Student: The target is a MarR family transcriptional regulator from Methanomicrobiales.

Target sequence: MYDLVSFVGRGGVRRRVIKGLIKPNSPTDLAKQLDIERSTVSRVILELAEKGLVECLTPDSRMGRYYRTTEIGRKVIDVIEGKGE

Starting nanobody, numbered sequentially along the chain: QVQLVESGGGLVQTGDSLRLSCAASGRTSSIGDMGWFRQAPGKERELVAAITWDGGFAYYADFAKGRFTISRDNAKNMLYLRMSSLKPEDTAVYYCAAQGKKYTSWTEKNYDYWGQGTQVTVSS

The predicted pose of the binder on its target:
Amino acid sequence: MYDLVSFVGRGGVRRRVIKGLIKPNSPTDLAKQLDIERSTVSRVILELAEKGLVECLTPDSRMGRYYRTTEIGRKVIDVIEGKGE
Amino acid sequence: QVQLVESGGGLVQTGDSLRLSCAASGRTSSIGDMGWFRQAPGKERELVAAITWDGGFAYYADFAKGRFTISRDNAKNMLYLRMSSLKPEDTAVYYCAAQGKKYTSWTEKNYDYWGQGTQVTVSS
């Protein structure tokens, strides 16, 4: 838990991406919403997915994939924002 | 546990519309995301549409986009699929499915509860 909190907390882009996936979203739309390069958002999504913080909802699709923050990812957000006190 | 019962299937003509309904009963407070799947004879069952537990986001397979609408009414424990511009290729058994916990992917294996299915037949 604290290792994941540090990982997300150190990265402003990581925090913005994980929060932007609380509701299902695509890398393309999220990049537009955050005003961040799509390639950067895609790399951050993969980093978060490797840590179990987000999940691909549509793994069978090669194009137009959707992601959502996992239960663990939501707990990490809560800790970073002081809601897990 | 949860029971799902579909209704609204039948025989229709190309170009017709049809609304499928799914009534959920039992321990419905534990239901996560829901979806409609379909299976044509000799084919694998495939996702048609999925909707999040709070109804805030809907996903559609490519063949369903622009023609089908998924919705849910959590107060009534109902899931719906409105199908328009129906084609013979839409002929299949349609299944209502529900996840038994929240925050899982929409792959078939993550749906714990399934209805018996309702037949939709679209004649040319």

All the structures and binding outcomes here come from computation, and none from measurement.

What does the nanobody mutation D33S in CDR1 do?

Tutor: Predicted binding is much weaker. D33 forms a salt bridge with R68, on a strand of the target, and the mutant has no reliable pose. Serine is uncharged, so losing that charge pairing is the likely cause. The starting design remains the template, the best so far, on which each mutant is built.

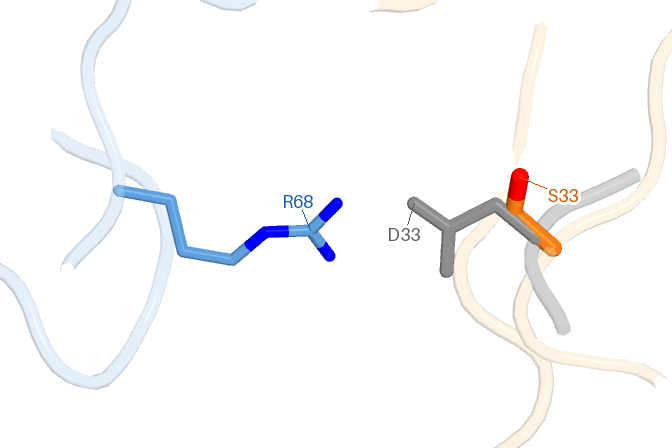
D33S laid onto the template's pose near R68, with the old side chain gray, the new one orange and target residues blue. Each close-up shows one of several predicted models, with close polar atoms joined by dashes; a bond that most other predictions lack is treated as absent in the text.

Student: What about S105F, in CDR3?

Tutor: It is expected to hurt badly. S105 lies against the target's L57 and makes a backbone hydrogen bond to its E55. With phenylalanine, the nanobody cannot be placed with confidence, perhaps because the ring is too bulky for this spot.

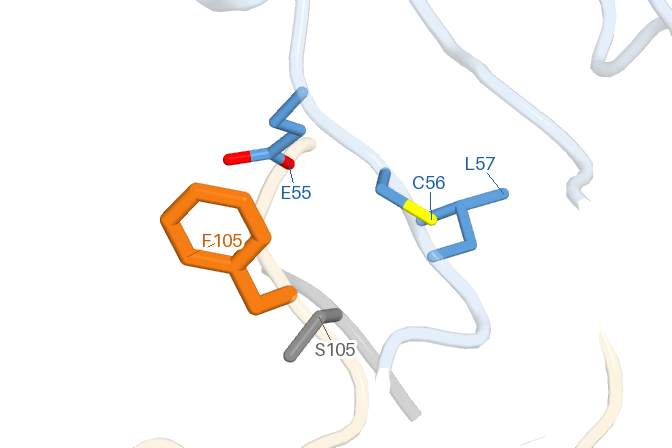
S105F with target residues E55, C56 and L57.

Student: And D33G together with Y103P?

Tutor: Predicted binding is greatly reduced, and the pose is uncertain. Glycine gives up the salt bridge to the target's R68, while proline replaces a CDR3 ring that rests on the target's R74. The missing charge could be enough, judging by D33S, so proline's share is unknown.

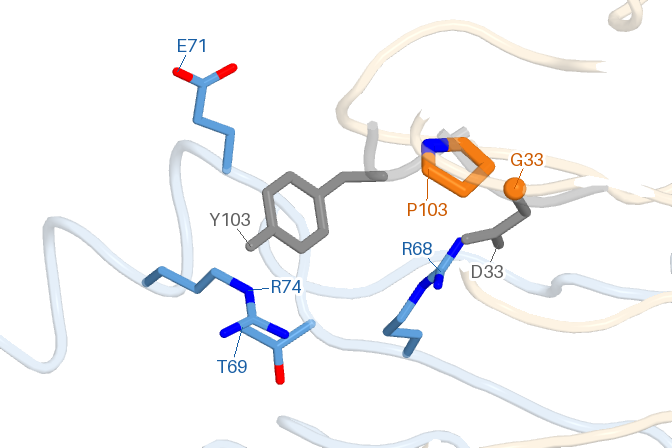
D33G and Y103P laid onto the template's pose, near target residues R68, T69, E71 and R74.

Student: How does S105M fare?

Tutor: Predicted binding is weaker, though less so than with phenylalanine. Methionine only grazes the target's E55, C56 and L57, and the hydrogen bond to E55 is gone. A long side chain seems to fit poorly here even when it is flexible.

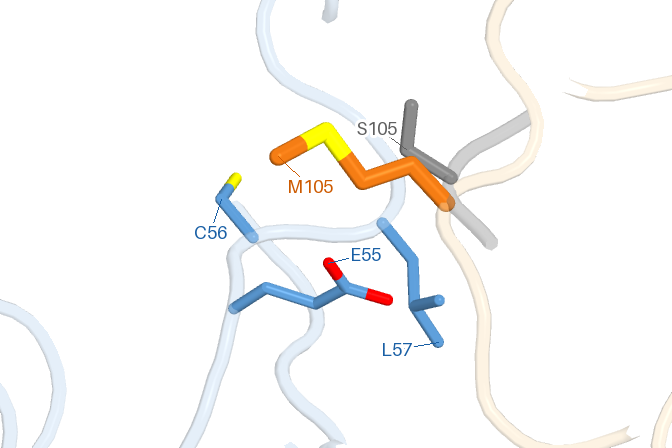
S105M beside E55, C56 and L57 of the target.

Student: What happens with Y103L and S105P together?

Tutor: Predicted binding is stronger, and this mutant becomes the template. Where Y103 rested on the target's R74, leucine also reaches R68 and E71, whose side chains have carbon stretches that a nonpolar group can lie against. P105 gives up the hydrogen bond but sits against the target's E55 and L57, and the nanobody's W106 gains contact with the target's P24. Proline is compact and may steady the loop, though this pair alone cannot show which mutation helps.

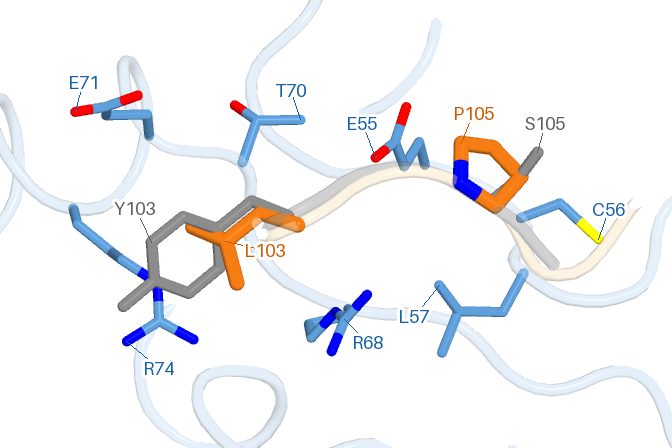
Y103L and S105P among target residues including E55, L57, R68, E71 and R74.

Student: What does T104K do, between those two?

Tutor: It is expected to help, so K104 joins the template. Lysine keeps threonine's backbone hydrogen bond to the target's R68, and the neighboring L103 gains a backbone hydrogen bond to the target's E71. The lysine side chain has no new partner, so the benefit may come from a shift in how the loop sits.

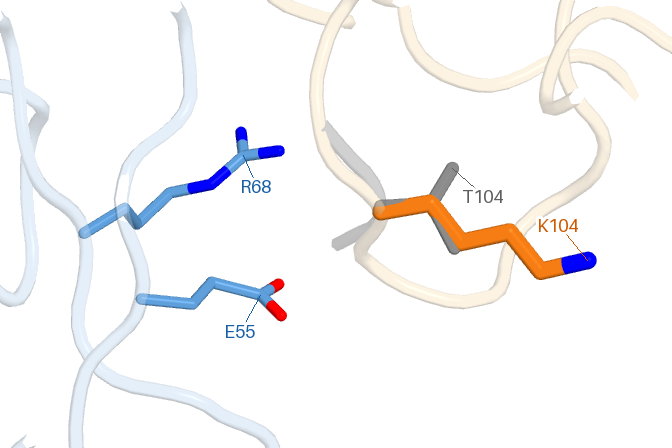
T104K near the target's E55 and R68.

Student: And W106Y, further along CDR3?

Tutor: Predicted binding is reduced. W106 touches P24, L57 and T58 in the target's loops, and its backbone hydrogen bonds to that of L57. Tyrosine keeps the bond and the L57 contact but loses P24 and T58. Its smaller ring probably covers too little of this surface.

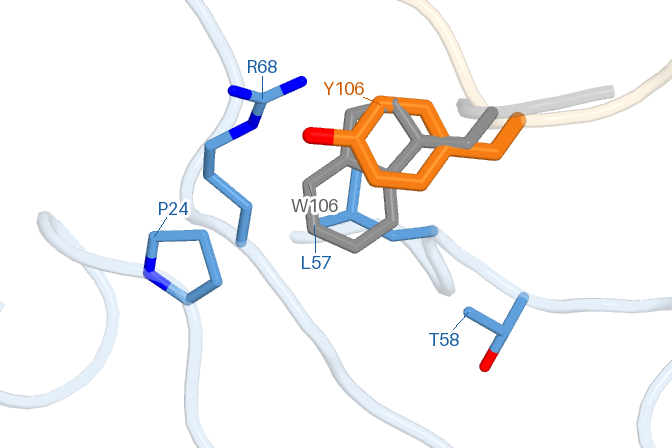
W106Y with target residues P24, L57, T58 and R68.

Student: What if L103Y puts the original tyrosine back?

Tutor: That is expected to hurt, and L103 stays. Tyrosine touches the target's R68 and R74 but loses both the contact and the backbone hydrogen bond with E71. This isolates position 103: in the current loop leucine is preferred, plausibly because its smaller side chain lets the backbone approach the helix carrying E71.

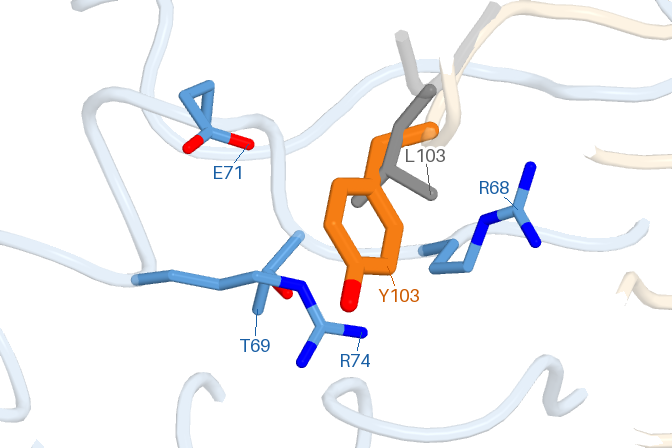
L103Y near R68, T69, E71 and R74 of the target.

Student: How about F57D, in CDR2?

Tutor: Predicted binding is far weaker, with no trustworthy pose. The nanobody's F57 lies against the target's P24 and Y66, whose rings suit an aromatic partner. Aspartate likely fails because it offers little nonpolar surface and is costly to shield from water.

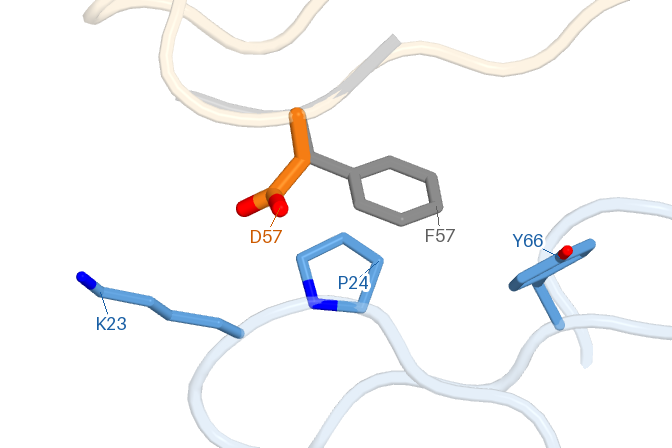
F57D laid onto the template's pose, near target residues K23, P24 and Y66.

Student: And F57Y combined with Y59K?

Tutor: The pair is expected to hurt severely, and the pose is again unreliable. Position 57 gains a hydroxyl beside the target's P24 and Y66, while position 59 trades a ring lying on the target's T58 and Y66 for a positive charge. Either could disturb this patch, and their effects cannot be separated.

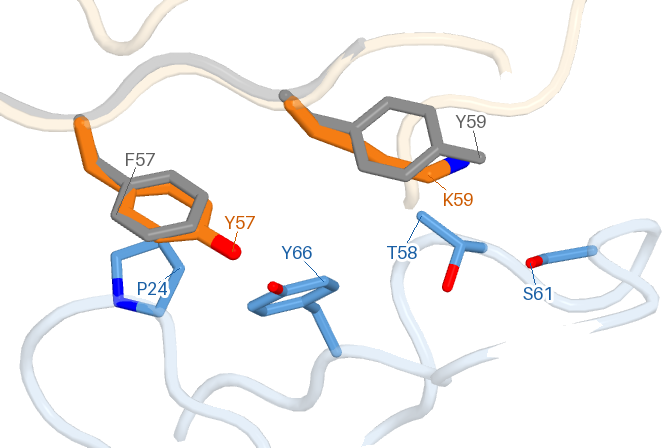
F57Y and Y59K laid onto the template's pose, near the target's P24, T58, S61 and Y66.

Student: What does W106I do?

Tutor: Predicted binding is sharply reduced, and no convincing pose emerges. Isoleucine is hydrophobic, but it has no broad, flat face to spread over the target's P24, L57 and T58. Since tyrosine costs less, size and ring shape both appear to matter.

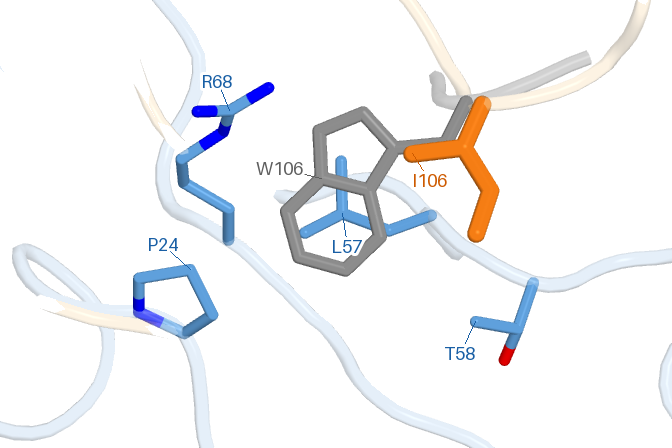
W106I with P24, L57, T58 and R68 of the target.

Student: What about T52N, in CDR2?

Tutor: Predicted binding is weaker. Asparagine keeps threonine's contact with the target's P24 and adds a hydrogen bond to its R68, but the nanobody's L103 loses its backbone bond to the target's E71. A new bond in one place may pull the fit out of line elsewhere. T52 stays.

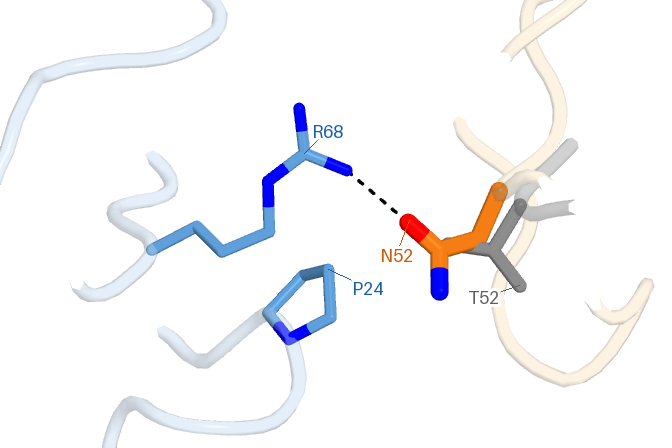
T52N near target residues P24 and R68.

Student: And K102R, in CDR3?

Tutor: Predicted binding is essentially unchanged, so the template keeps K102. Both residues are long and positively charged, and both lie against the target's E71. Arginine adds no new interaction.

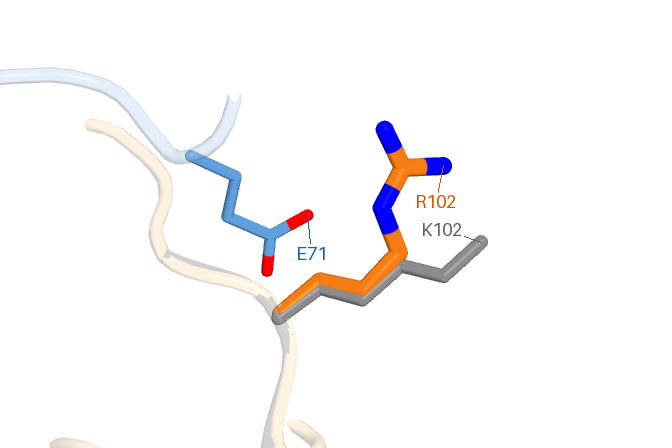
K102R beside the target's E71.

Student: How does the nanobody respond to Y59Q?

Tutor: Predicted binding is improved, and Q59 enters the template. Tyrosine lay against the target's T58 and Y66. Glutamine leaves T58, touches M63 and Y66, and hydrogen bonds to Y66.

Other contacts shift too. The nanobody's framework residue L47 meets the target's M63, its F57 reaches the target's L57, and its D62 forms a backbone-to-backbone hydrogen bond with the target's R62, although W106 loses the target's P24. The slimmer, polar side chain may let the framework settle closer.

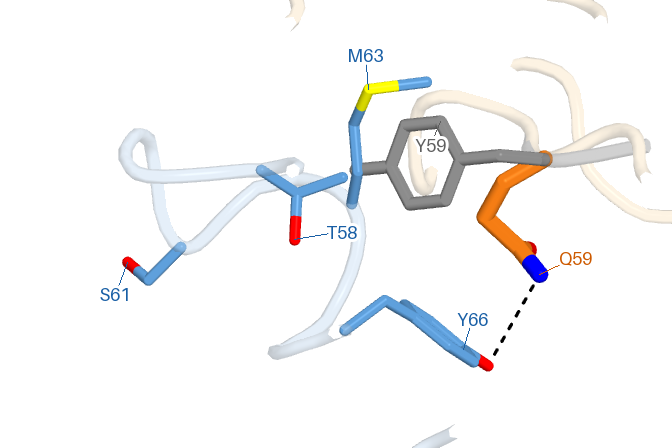
Y59Q among target residues T58, S61, M63 and Y66.

Student: What about D33E with A50L?

Tutor: Predicted binding is much weaker, and the pose cannot be trusted. Glutamate keeps the charge that pairs with the target's R68 but is longer. Leucine adds bulk in CDR2, where A50 only brushes the target's M63. A misaligned salt bridge or crowding could be responsible, and this pair does not say which.

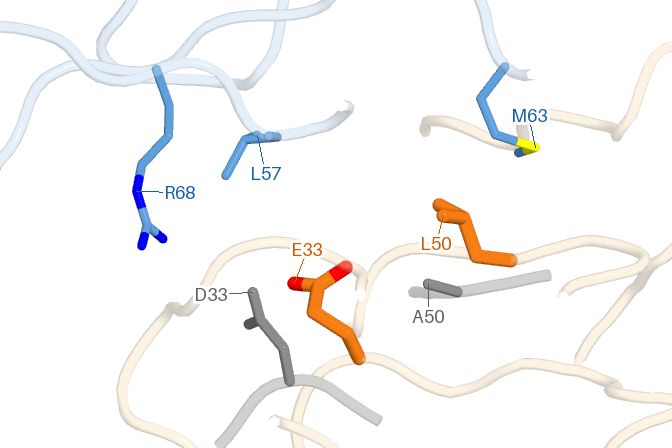
D33E and A50L near the target's L57, M63 and R68.

Student: And K104T with W106Y?

Tutor: Together they are expected to hurt a great deal, leaving no dependable pose. In the template, these positions make backbone hydrogen bonds to the target's R68 and L57, respectively. Threonine and tyrosine were each the less favored choice in earlier comparisons, so their costs may be compounding.

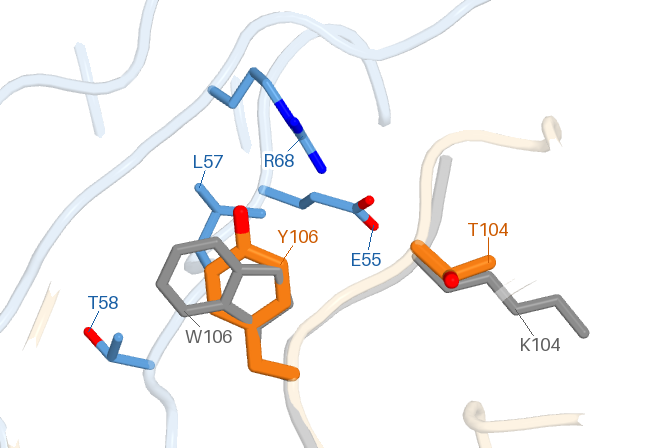
K104T and W106Y with target residues E55, L57, T58 and R68.

Student: What does P105F do?

Tutor: Predicted binding is greatly reduced. Proline nestles against the target's E55, L57 and P59, whereas phenylalanine touches E55 and C56. The nanobody's L47, Q59 and K65 find new contacts, but the backbone hydrogen bonds from its D62 to the target's R62 and from its L103 to the target's E71 disappear. As with the earlier large side chains here, bulk probably pushes the interface out of place.

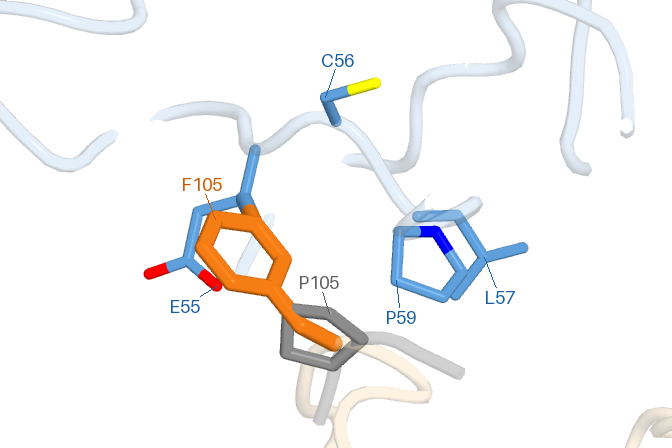
P105F beside E55, C56, L57 and P59 of the target.

Student: How about Y111F, in CDR3?

Tutor: Predicted binding is about the same, and Y111 is retained. Neither ring makes a lasting contact with the target, which would explain why the hydroxyl matters little.

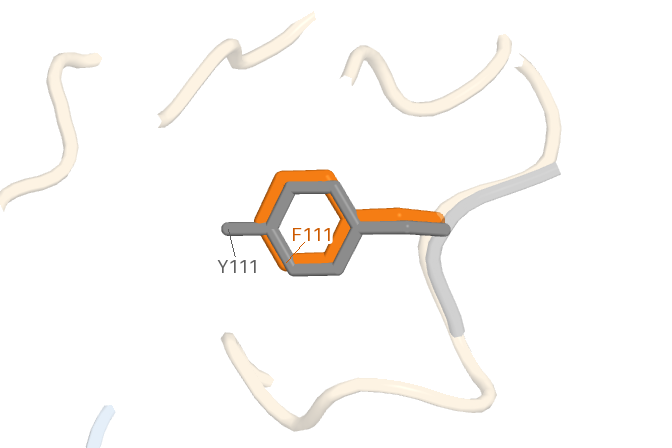
Y111F, with no target residue close enough to be drawn.

Student: And L103Y together with K104G?

Tutor: Predicted binding is weaker. Y103 touches the target's R68, E71 and R74, and trades the backbone hydrogen bond to E71 for a hydrogen bond to R74. G104 keeps the backbone bond to R68 and adds one to E55. However, the nanobody's F57 and P105 both lose the target's L57, which may outweigh the new bonds. Tyrosine was already unfavorable alone, so glycine's own effect is unclear.

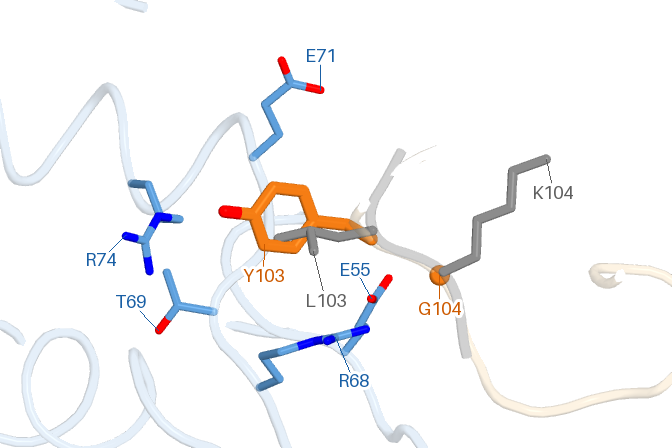
L103Y and K104G near target residues E55, R68, T69, E71 and R74.

Student: Which design is best overall?

Tutor: The template carrying Y59Q, Y103L, T104K and S105P. Its predicted binding is far stronger than the starting design's, and its interface is modelled with confidence.

Final sequence: QVQLVESGGGLVQTGDSLRLSCAASGRTSSIGDMGWFRQAPGKERELVAAITWDGGFAQYADFAKGRFTISRDNAKNMLYLRMSSLKPEDTAVYYCAAQGKKLKPWTEKNYDYWGQGTQVTVSS

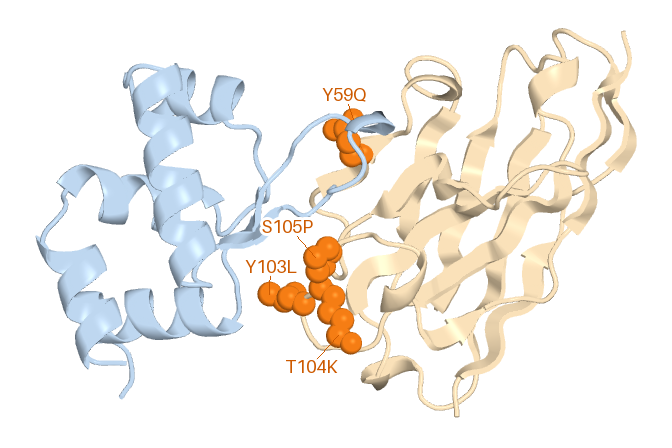
The final complex, with the target pale blue, the nanobody pale orange and the side chains that differ from the start as orange spheres.

Student: So what does this target want from a binder?

Tutor: The predictions favor an aspartate at nanobody position 33, paired with the target's R68, and a closely fitting CDR3. That means leucine at 103 against the target's R68, E71 and R74, lysine at 104 with its backbone bonded to R68, a compact residue such as proline at 105, and tryptophan at 106 against the target's L57. Lysine and arginine serve equally at 102.

In CDR2 they favor threonine at 52 beside the target's P24, phenylalanine at 57 against its P24, L57 and Y66, and glutamine at 59, which bonds to Y66 and seems to bring the framework up to the target's R62 and M63.

They argue against removing the charge at 33, placing an acid at 57, returning to tyrosine at 103, adding bulk at 105 or shrinking the ring at 106. They also give no reason to chase an extra hydrogen bond if it costs the backbone bond to the target's E71 or the contacts around its L57.